# Nanobody variants against NrdR

The target is the transcriptional repressor NrdR: MNSVKSGCCKIENTKVIDSRQGSDLRSIRRRRECLTCKKRFTTYERVEEYELVVLKKNGTIQEFDKSKIMEGMISACQKRNVSLEQIEEVVFLLEKELIDSGRREVPSSEIGDLVIKNLYEIDKVAYIRFASVYRSFDNLEEFSEELKFLIKKS

Starting nanobody, numbered sequentially: EVQLVESGGGLVQPGGSLRLSCAASGFDFEMSAMSWVRQAPGKGLEWIGRIVTPTLIRYNPSLKSLVTISRDNSKNTLYLQMNSLRAEDTATYYCAKVKFNFYFFSDDIEYDYWGQGTTVTVSS

Modelled complex:
């Protein structure tokens, strides 16, 4: 190619034309275009490698797996007017928040609280379904108080 | 009534490929996680993989290079593509619906419905 110059297509000489989450959900897939030759190509950007782990109530450790969060939220939203796309977006933002915190270990209870917070904003019925199981309400008074709180804040 | 019906099994030569289907009805397929599980003659169940959304899939690490799981939510159908089949891939293949689960980090995945299975035989 007689038009290709030395140093062409260096990262600093490109612009981003599209950005999407990578299929591994740990990277950003970007379409870039060279400012000189106009070639288009794909790059992947990843945070510095360390694995996020979950501290479970029984003291064991599990690798963070957002598919489990996704399944739980889908279950909570069964037969509600909540799209799969809405749930995927929330799970993406929740994962990003955990990664951006810089922590390597996160209690499972904290992840549960984040899910509950997001469900509260999406659908109050889905929220109470999840909260009824996750928090293991001991009696009807606790459950009733949660319902009253939801009604007041709406 | 929930129904899961596997199909596409049969006899295939080593090195061949096969695509299994699982037709689902009686539940909200799009909002359900699904798994493929197989059982070789005389052996226990072996988990192949789980699909939560069309883009969120988890595989048994030992089988990841051999299989691809996909779903078509418009047809309520789950698929298993198997390539480079070997004699040890001879098994009955089941699709299963993942049970509703609110405890995000349970070590146990439970299934509330299973198909009857489709048999794949890899033989020269």
């Amino acid at each position: 190619m007689n038009s290709v110059k030395s140093g062409c297509c260096k990262i600093e000489n490109t612009k981003v034309i599209d950005s999407r989450q990578g299929s591994d959900l740990r990277s950003i897939r970007r379409r870039r275009e060279c400012l000189t030759c106009k070639k288009r190509f794909t790059t992947y950007e990843r945070v510095e490698e360390y694995e996020l782990v979950v501290l479970k109530k029984n003291g064991t450790i599990q690798e963070f797996d957002k598919s489990k969060i996704m399944e739980g939220m889908i279950s909570a939203c069964q037969k509600r007017n909540v799209s799969l796309e809405q749930i995927e977006e929330v799970v993406f933002l929740l994962e990003k928040e955990l990664i951006d915190s810089g922590r390597r270990e996160v209690p499972s209870s904290e992840i549960g609280d984040l899910v509950i917070k997001n469900l509260y904003e999406i659908d109050k019925v889905a929220y109470i379904r999840f909260a009824s199981v996750y928090r293991s309400f001991d009696n009807l008074e606790e459950f009733s108080e949660e319902l009253k709180f939801l009604i007041k804040k709406s | 009534e929930v129904q899961l019906v596997e199909s596409g099994g049969g006899l295939v030569q080593p090195g061949g490929s096969l695509r299994l289907s699982c037709a689902a009805s009686g539940f909200d397929f799009e909002m359900s996680a699904m798994s493929w599980v197989r059982q070789a003659p005389g052996k226990g169940l072996e988990w192949i993989g789980r699909i939560v959304t069309p883009t969120l899939i988890r595989y048994n690490p030992s089988l990841k290079s051999l299989v691809t799981i996909s779903r078509d939510n418009s047809k309520n159908t789950l698929y298993l593509q198997m390539n480079s089949l070997r004699a040890e891939d001879t098994a009955t293949y089941y699709c299963a619906k993942v049970k509703f689960n609110f405890y995000f980090f349970s070590d146990d995945i439970e299934y509330d419905y299973w198909g009857q299975g489709t048999t794949v035989t890899v033989s020269s």

All structures and effects described here come from computation, not from experiment.

## Mutant 1

Q: The starting nanobody is the first reference. Its CDR3 residue F105 contacts target V54, Q62, I69, S108 and I111. What does F105D do?

A: Predicted affinity is higher. Aspartate keeps a backbone hydrogen bond to target K56 and adds a hydrogen bond to S108, which may outweigh losing the ring. This mutant becomes the reference.

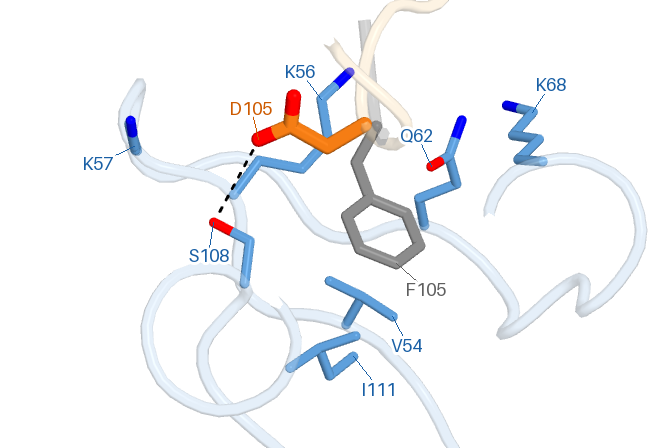
F105D near target K56 and S108, with the old side chain gray, the new one orange and target residues blue. These views use one predicted model apiece and draw its polar contacts as dashes; only those that persist from model to model count as bonds in the text.

## Mutant 2

Q: In CDR3, Y103 hydrogen-bonds to the backbone of target V133, while F104 lies against target I69, I111 and F130. What follows from Y103L and F104N?

A: Predicted binding is greatly reduced, and no reliable binding mode emerges. Polar asparagine probably suits this hydrophobic patch poorly, though Y103L may contribute. The reference stays.

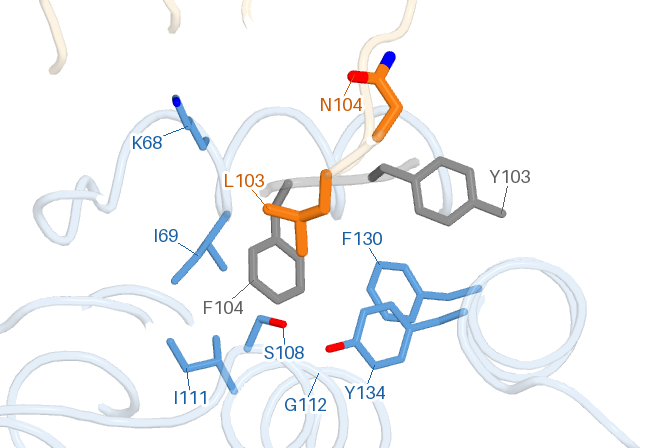
F104N and Y103L overlaid on the reference pose, near target I69, I111 and F130.

## Mutant 3

Q: CDR1's E30 grazes target L84. In CDR2, R50 forms salt bridges with target D65 and E71, and L56 contacts K66, S67 and M70. How do E30A, R50Q and L56I fare?

A: They are predicted to destabilize the complex severely, leaving its geometry uncertain. Neutral glutamine cannot form those salt bridges, a plausible but unisolated cause.

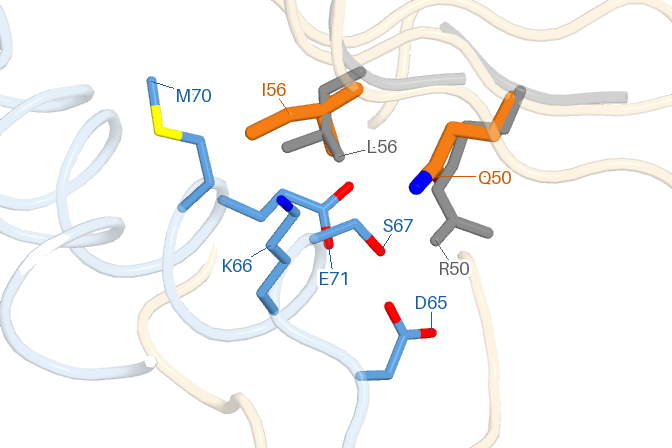
L56I and R50Q with target D65, M70 and E71.

## Mutant 4

Q: CDR1's M31 touches target I74 and L84, while binder R50 and V52 both meet target E71. What happens with M31F, R50H and V52I?

A: Predicted affinity is far lower, and the binder cannot be placed reliably. Short, mostly neutral histidine likely substitutes poorly for arginine, and the bulkier replacements may crowd the target helix.

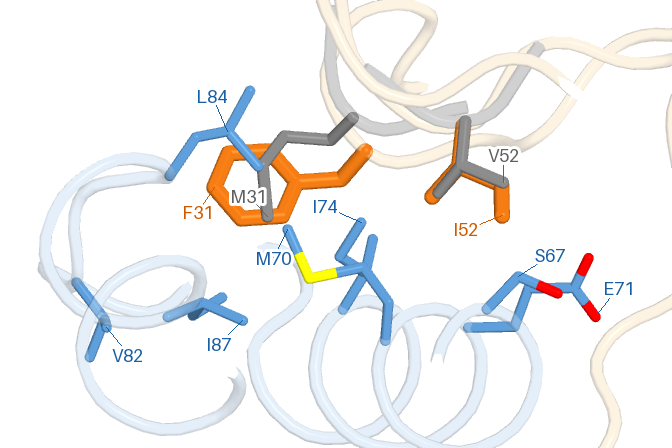
M31F and V52I beside target M70, E71, I74 and L84.

## Mutant 5

Q: A33 in CDR1 contacts target E71, T55 in CDR2 skims E88, and F100 in CDR3 rests on S75 and Q78. What do A33V, T55R and F100P do?

A: They are expected to enhance affinity. Valine retains target E71, proline retains S75, and arginine forms a salt bridge with E88. Binder D107 also pairs with target K68. The new charge pairs may explain the gain, but no change is tested alone. All three enter the reference.

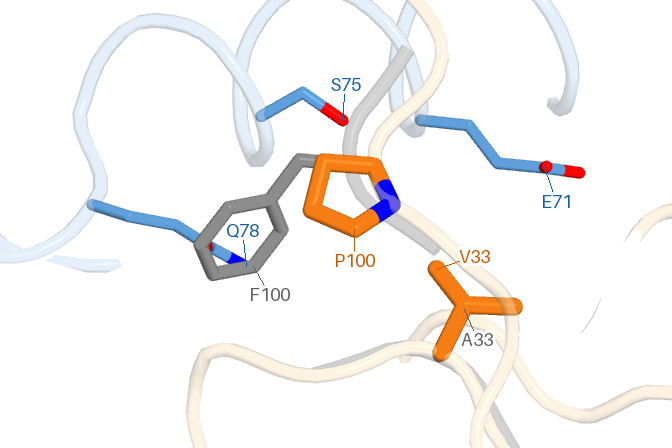
F100P and A33V near target E71, S75 and Q78, with the old binder overlaid on the new pose.

## Mutant 6

Q: CDR2's R58 pairs with target D65. In CDR3, the N101 backbone bonds to target S75, and F104 covers the patch around I111. What is the effect of R58N, N101G and F104L?

A: Predicted binding is essentially unchanged. Asparagine hydrogen-bonds to target S67, glycine preserves the backbone bond, and leucine touches K68 and I111. These contacts may suffice, or opposing effects may cancel. The reference stays.

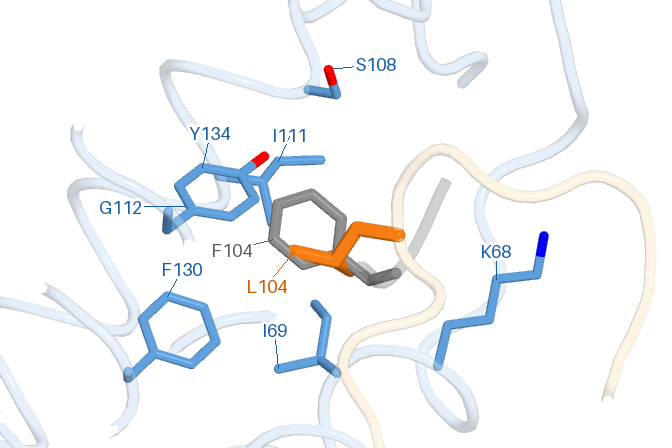
F104L among target K68, I69, I111 and F130.

## Mutant 7

Q: Binder R50 bridges target D65 and E71, L56 lies on S67 and M70, and P100 meets S75. How do R50L, L56H and P100L compare?

A: They are expected to reduce affinity sharply, with no dependable structure. Every mutant replacing R50 shares this result, suggesting that its charge matters, although each carries other changes.

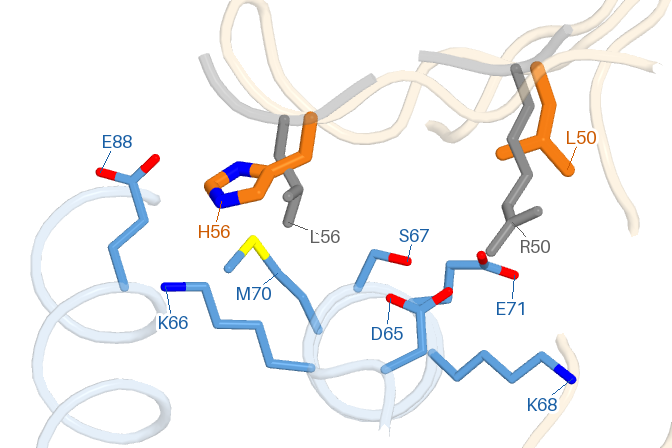
L56H and R50L near target D65, S67, M70 and E71.

## Mutant 8

Q: Binder F104 spans target residues including I69, I111, F130 and Y134, and D105 hydrogen-bonds to target S108. What do F104I and D105F do?

A: The pair is predicted to stabilize the complex. Isoleucine contacts target K68, I69 and F130, while the restored phenylalanine covers V54, S108, I111 and Y134. Given mutant 1, a ring at binder position 105 may fit better beside a smaller neighbour. This becomes the reference.

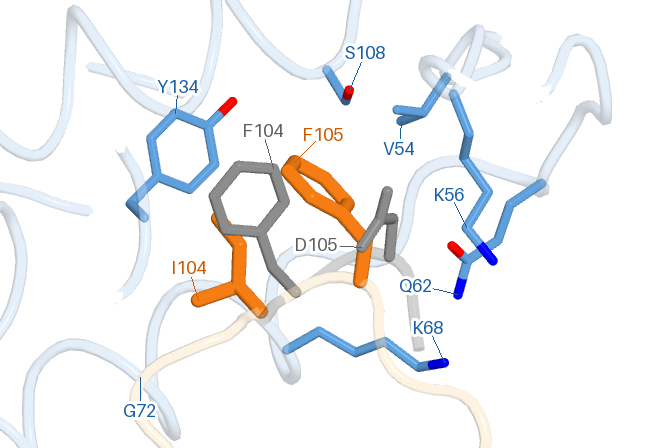
F104I and D105F with target V54, K68, S108 and Y134.

## Mutant 9

Q: CDR2's I57 has no persistent contact with NrdR. What does I57T do?

A: Predicted affinity is about the same. Threonine also lacks a lasting target contact, which probably explains the tolerance. The change is not kept.

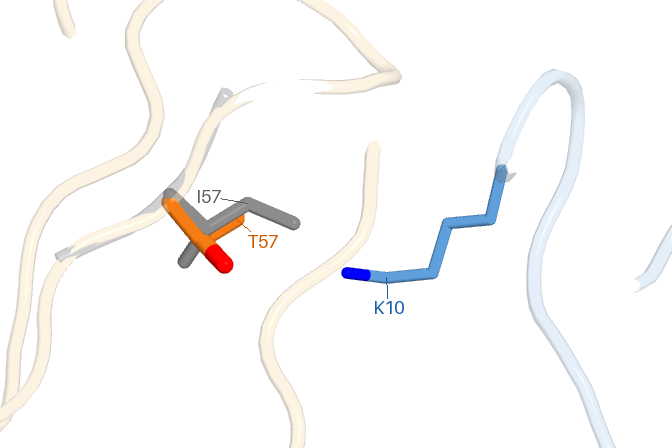
I57T and target K10, with the old binder overlaid on the new pose.

## Mutant 10

Q: Binder V33 touches target E71, and F105 covers V54, S108, I111 and Y134. What follows from V33I and F105V?

A: Predicted binding is reduced. Isoleucine adds contact with target I74, but valine loses I111, Y134 and the backbone bond to K56. Valine may be too short, though V33I could share responsibility.

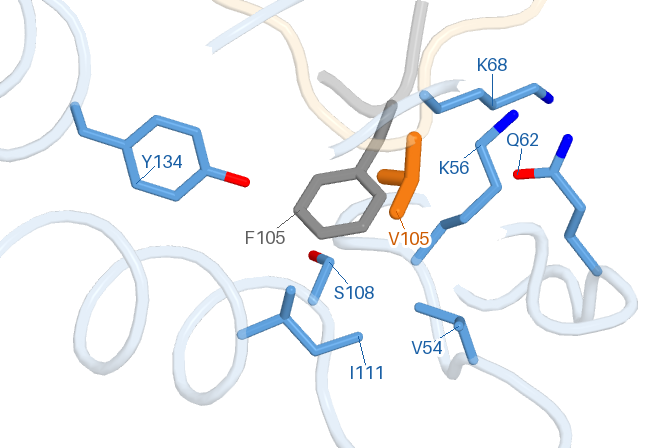
F105V near target V54, K56, I111 and Y134.

## Mutant 11

Q: Binder M31 nestles against target I74, C77 and L84, while I104 and F105 cover the patch including target V54, I69 and F130. How do M31G, I104F and F105Y fare?

A: Predicted affinity is much lower. Glycine hardly reaches the target, phenylalanine extends to target V115, and tyrosine bonds to the backbone of D65. Lost methionine packing and competition between adjacent rings are both plausible causes.

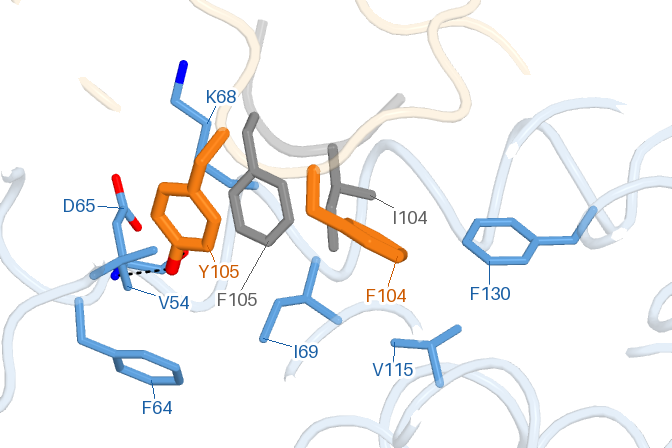
F105Y and I104F among target V54, D65, V115 and F130.

## Mutant 12

Q: Binder M31 contacts target I74, C77 and L84, L56 meets M70, and R58 pairs with D65. What happens with M31Y, L56W and R58E?

A: They are predicted to destabilize the complex. Tyrosine hydrogen-bonds to the backbone of target V82, and tryptophan and glutamate bond to S67, but the D65 salt bridge disappears. Placing an acid near that aspartate may outweigh the new bonds, and the larger rings may also carry a cost.

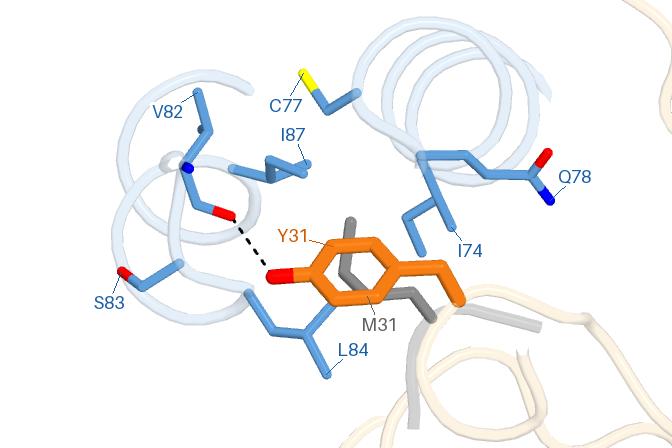
M31Y beside target I74, Q78, V82 and L84.

## Mutant 13

Q: Binder M31 and F105 cover hydrophobic patches around target I74 and I111, and the S106 backbone bonds to target K68. What do M31V, F105Q and S106E do?

A: Predicted binding is drastically reduced. There is no trustworthy arrangement to inspect, so poorer hydrophobic packing at both patches is only a guess.

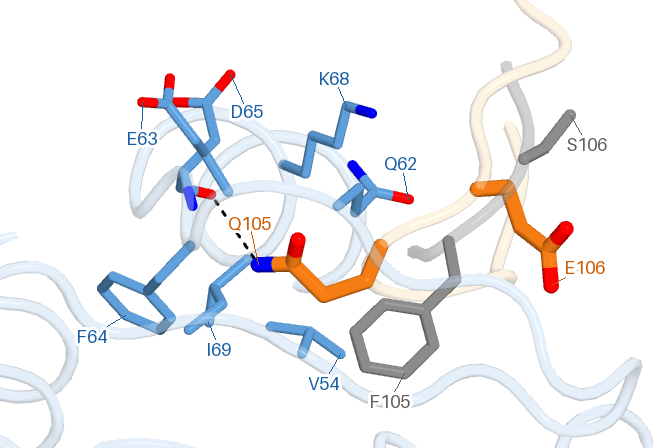
F105Q and S106E with target V54, Q62, D65 and K68.

## Mutant 14

Q: Binder N101 hydrogen-bonds through its backbone to target S75. How does N101S compare?

A: Predicted binding is practically unchanged. Serine makes the same backbone bond, as glycine does in mutant 6, so the side chain seems to matter little. The reference keeps N101.

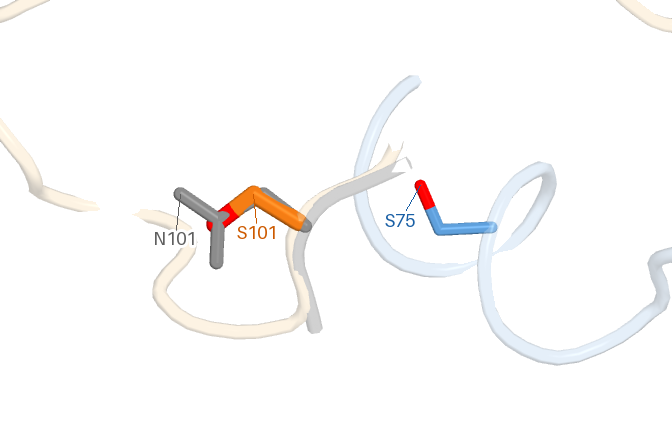
N101S beside target S75.

## Mutant 15

Q: Binder I104 touches target K68, I69 and F130. What is the effect of I104L?

A: Predicted affinity holds roughly level. Leucine keeps target F130 and trades K68 and I69 for I111, suggesting that either aliphatic shape suits the patch. The reference keeps I104.

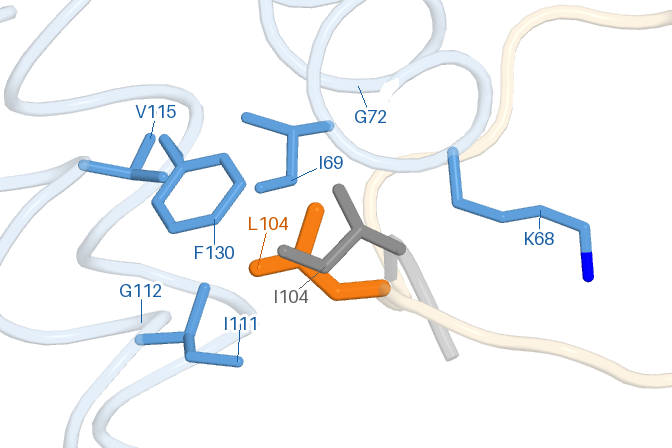
I104L among target K68, I69, I111 and F130.

## Mutant 16

Q: Binder F105 reaches target V54 and Y134, and the backbones of F105 and S106 bond to target K56 and K68, respectively. What follows from F105I and S106D?

A: The pair is expected to reduce affinity. Isoleucine retains only target S108 and I111, and both backbone bonds vanish. Aspartate's new hydrogen bonds to target S108 and the K57 backbone apparently do not compensate.

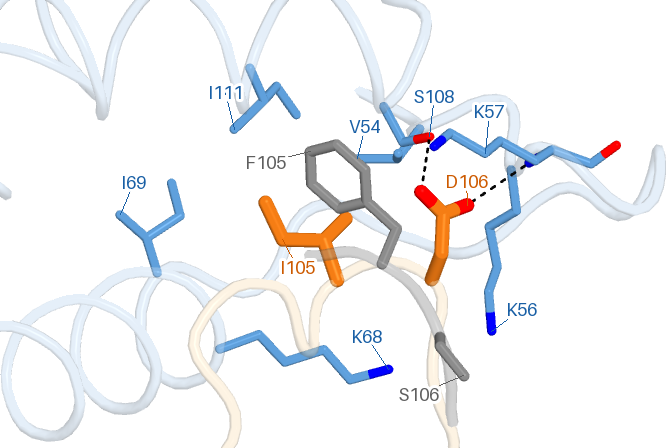
F105I and S106D near target K56, K57, S108 and I111.

## Mutant 17

Q: Binder E30 sits near target L84 and E85, T53 in CDR2 contacts M70, L84 and E88, and F105 covers the V54 patch. How do E30Y, T53E and F105N fare?

A: They are predicted to destabilize the complex strongly, and the binder's placement is unresolved. Glutamate might repel target E88 and asparagine may forfeit hydrophobic packing, but the effects cannot be separated.

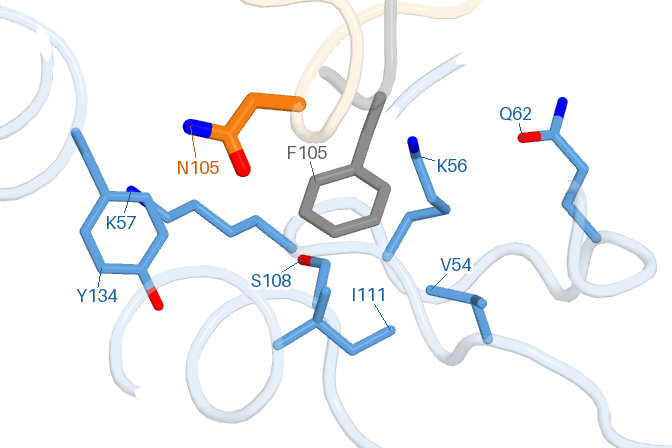
F105N with target V54, S108, I111 and Y134.

## Mutant 18

Q: Binder R58 pairs with target D65, I104 contacts K68, I69 and F130, and S106 bonds to K68. What happens with R58N, I104T and S106G?

A: Predicted affinity is far lower. Asparagine bonds to target S67 and threonine keeps I69 and F130, but CDR3 loses its backbone bonds to target K56 and K68. Since mutant 6 tolerates R58N, threonine's polarity or glycine's flexibility seems the likelier cause.

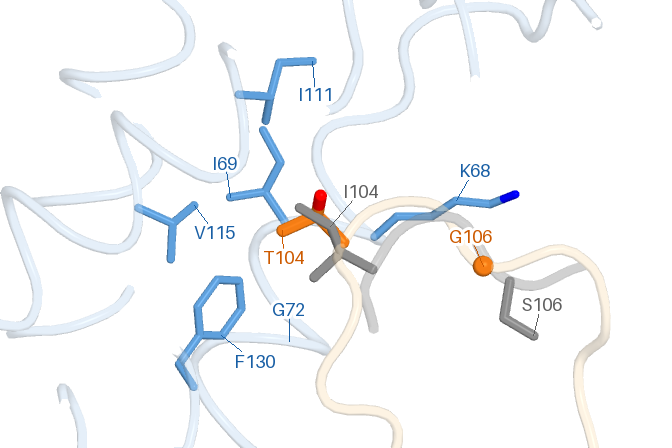
I104T and S106G near target K68, I69 and F130.

## What the predictions favor

The best design is mutant 8, with far higher predicted affinity than the start and an interface modelled with moderate confidence. It carries A33V, T55R, F100P and F104I, with position 105 back to phenylalanine.

Final sequence: EVQLVESGGGLVQPGGSLRLSCAASGFDFEMSVMSWVRQAPGKGLEWIGRIVTPRLIRYNPSLKSLVTISRDNSKNTLYLQMNSLRAEDTATYYCAKVKPNFYIFSDDIEYDYWGQGTTVTVSS

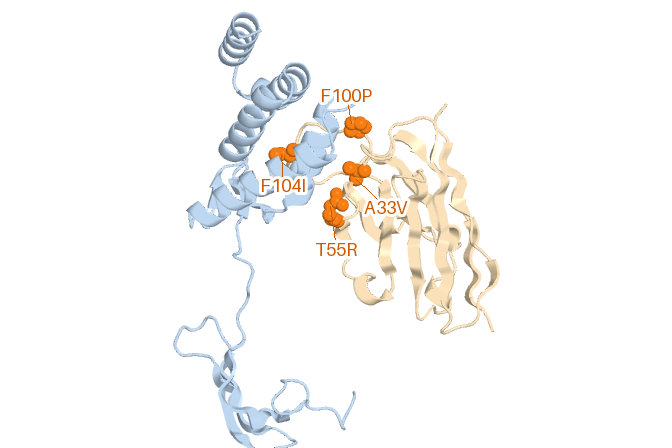
The final complex, with the target pale blue, the binder pale orange and side chains that differ from the start as orange spheres.

In CDR2, the predictions favor arginines facing the target's acids: R50 at D65 and E71, R55 at E88 and, less strictly, R58 at D65. They also favor keeping binder M31 against target I74, C77 and L84, and binder V52, T53 and L56 around target M70.

In CDR3, they favor isoleucine or leucine at 104 beside phenylalanine at 105, with binder F102 and Y103 against the target helix bearing V133 and Y134. The loop's backbone bonds to target K56, K68 and S75 appear worth preserving, while binder positions 57 and 101 tolerate the substitutions tried.

Mostly on evidence from combined changes, the predictions disfavor replacing binder R50, shrinking M31, putting polar residues at 104, pairing rings at 104 and 105, and placing acids at 53, 58 or 106.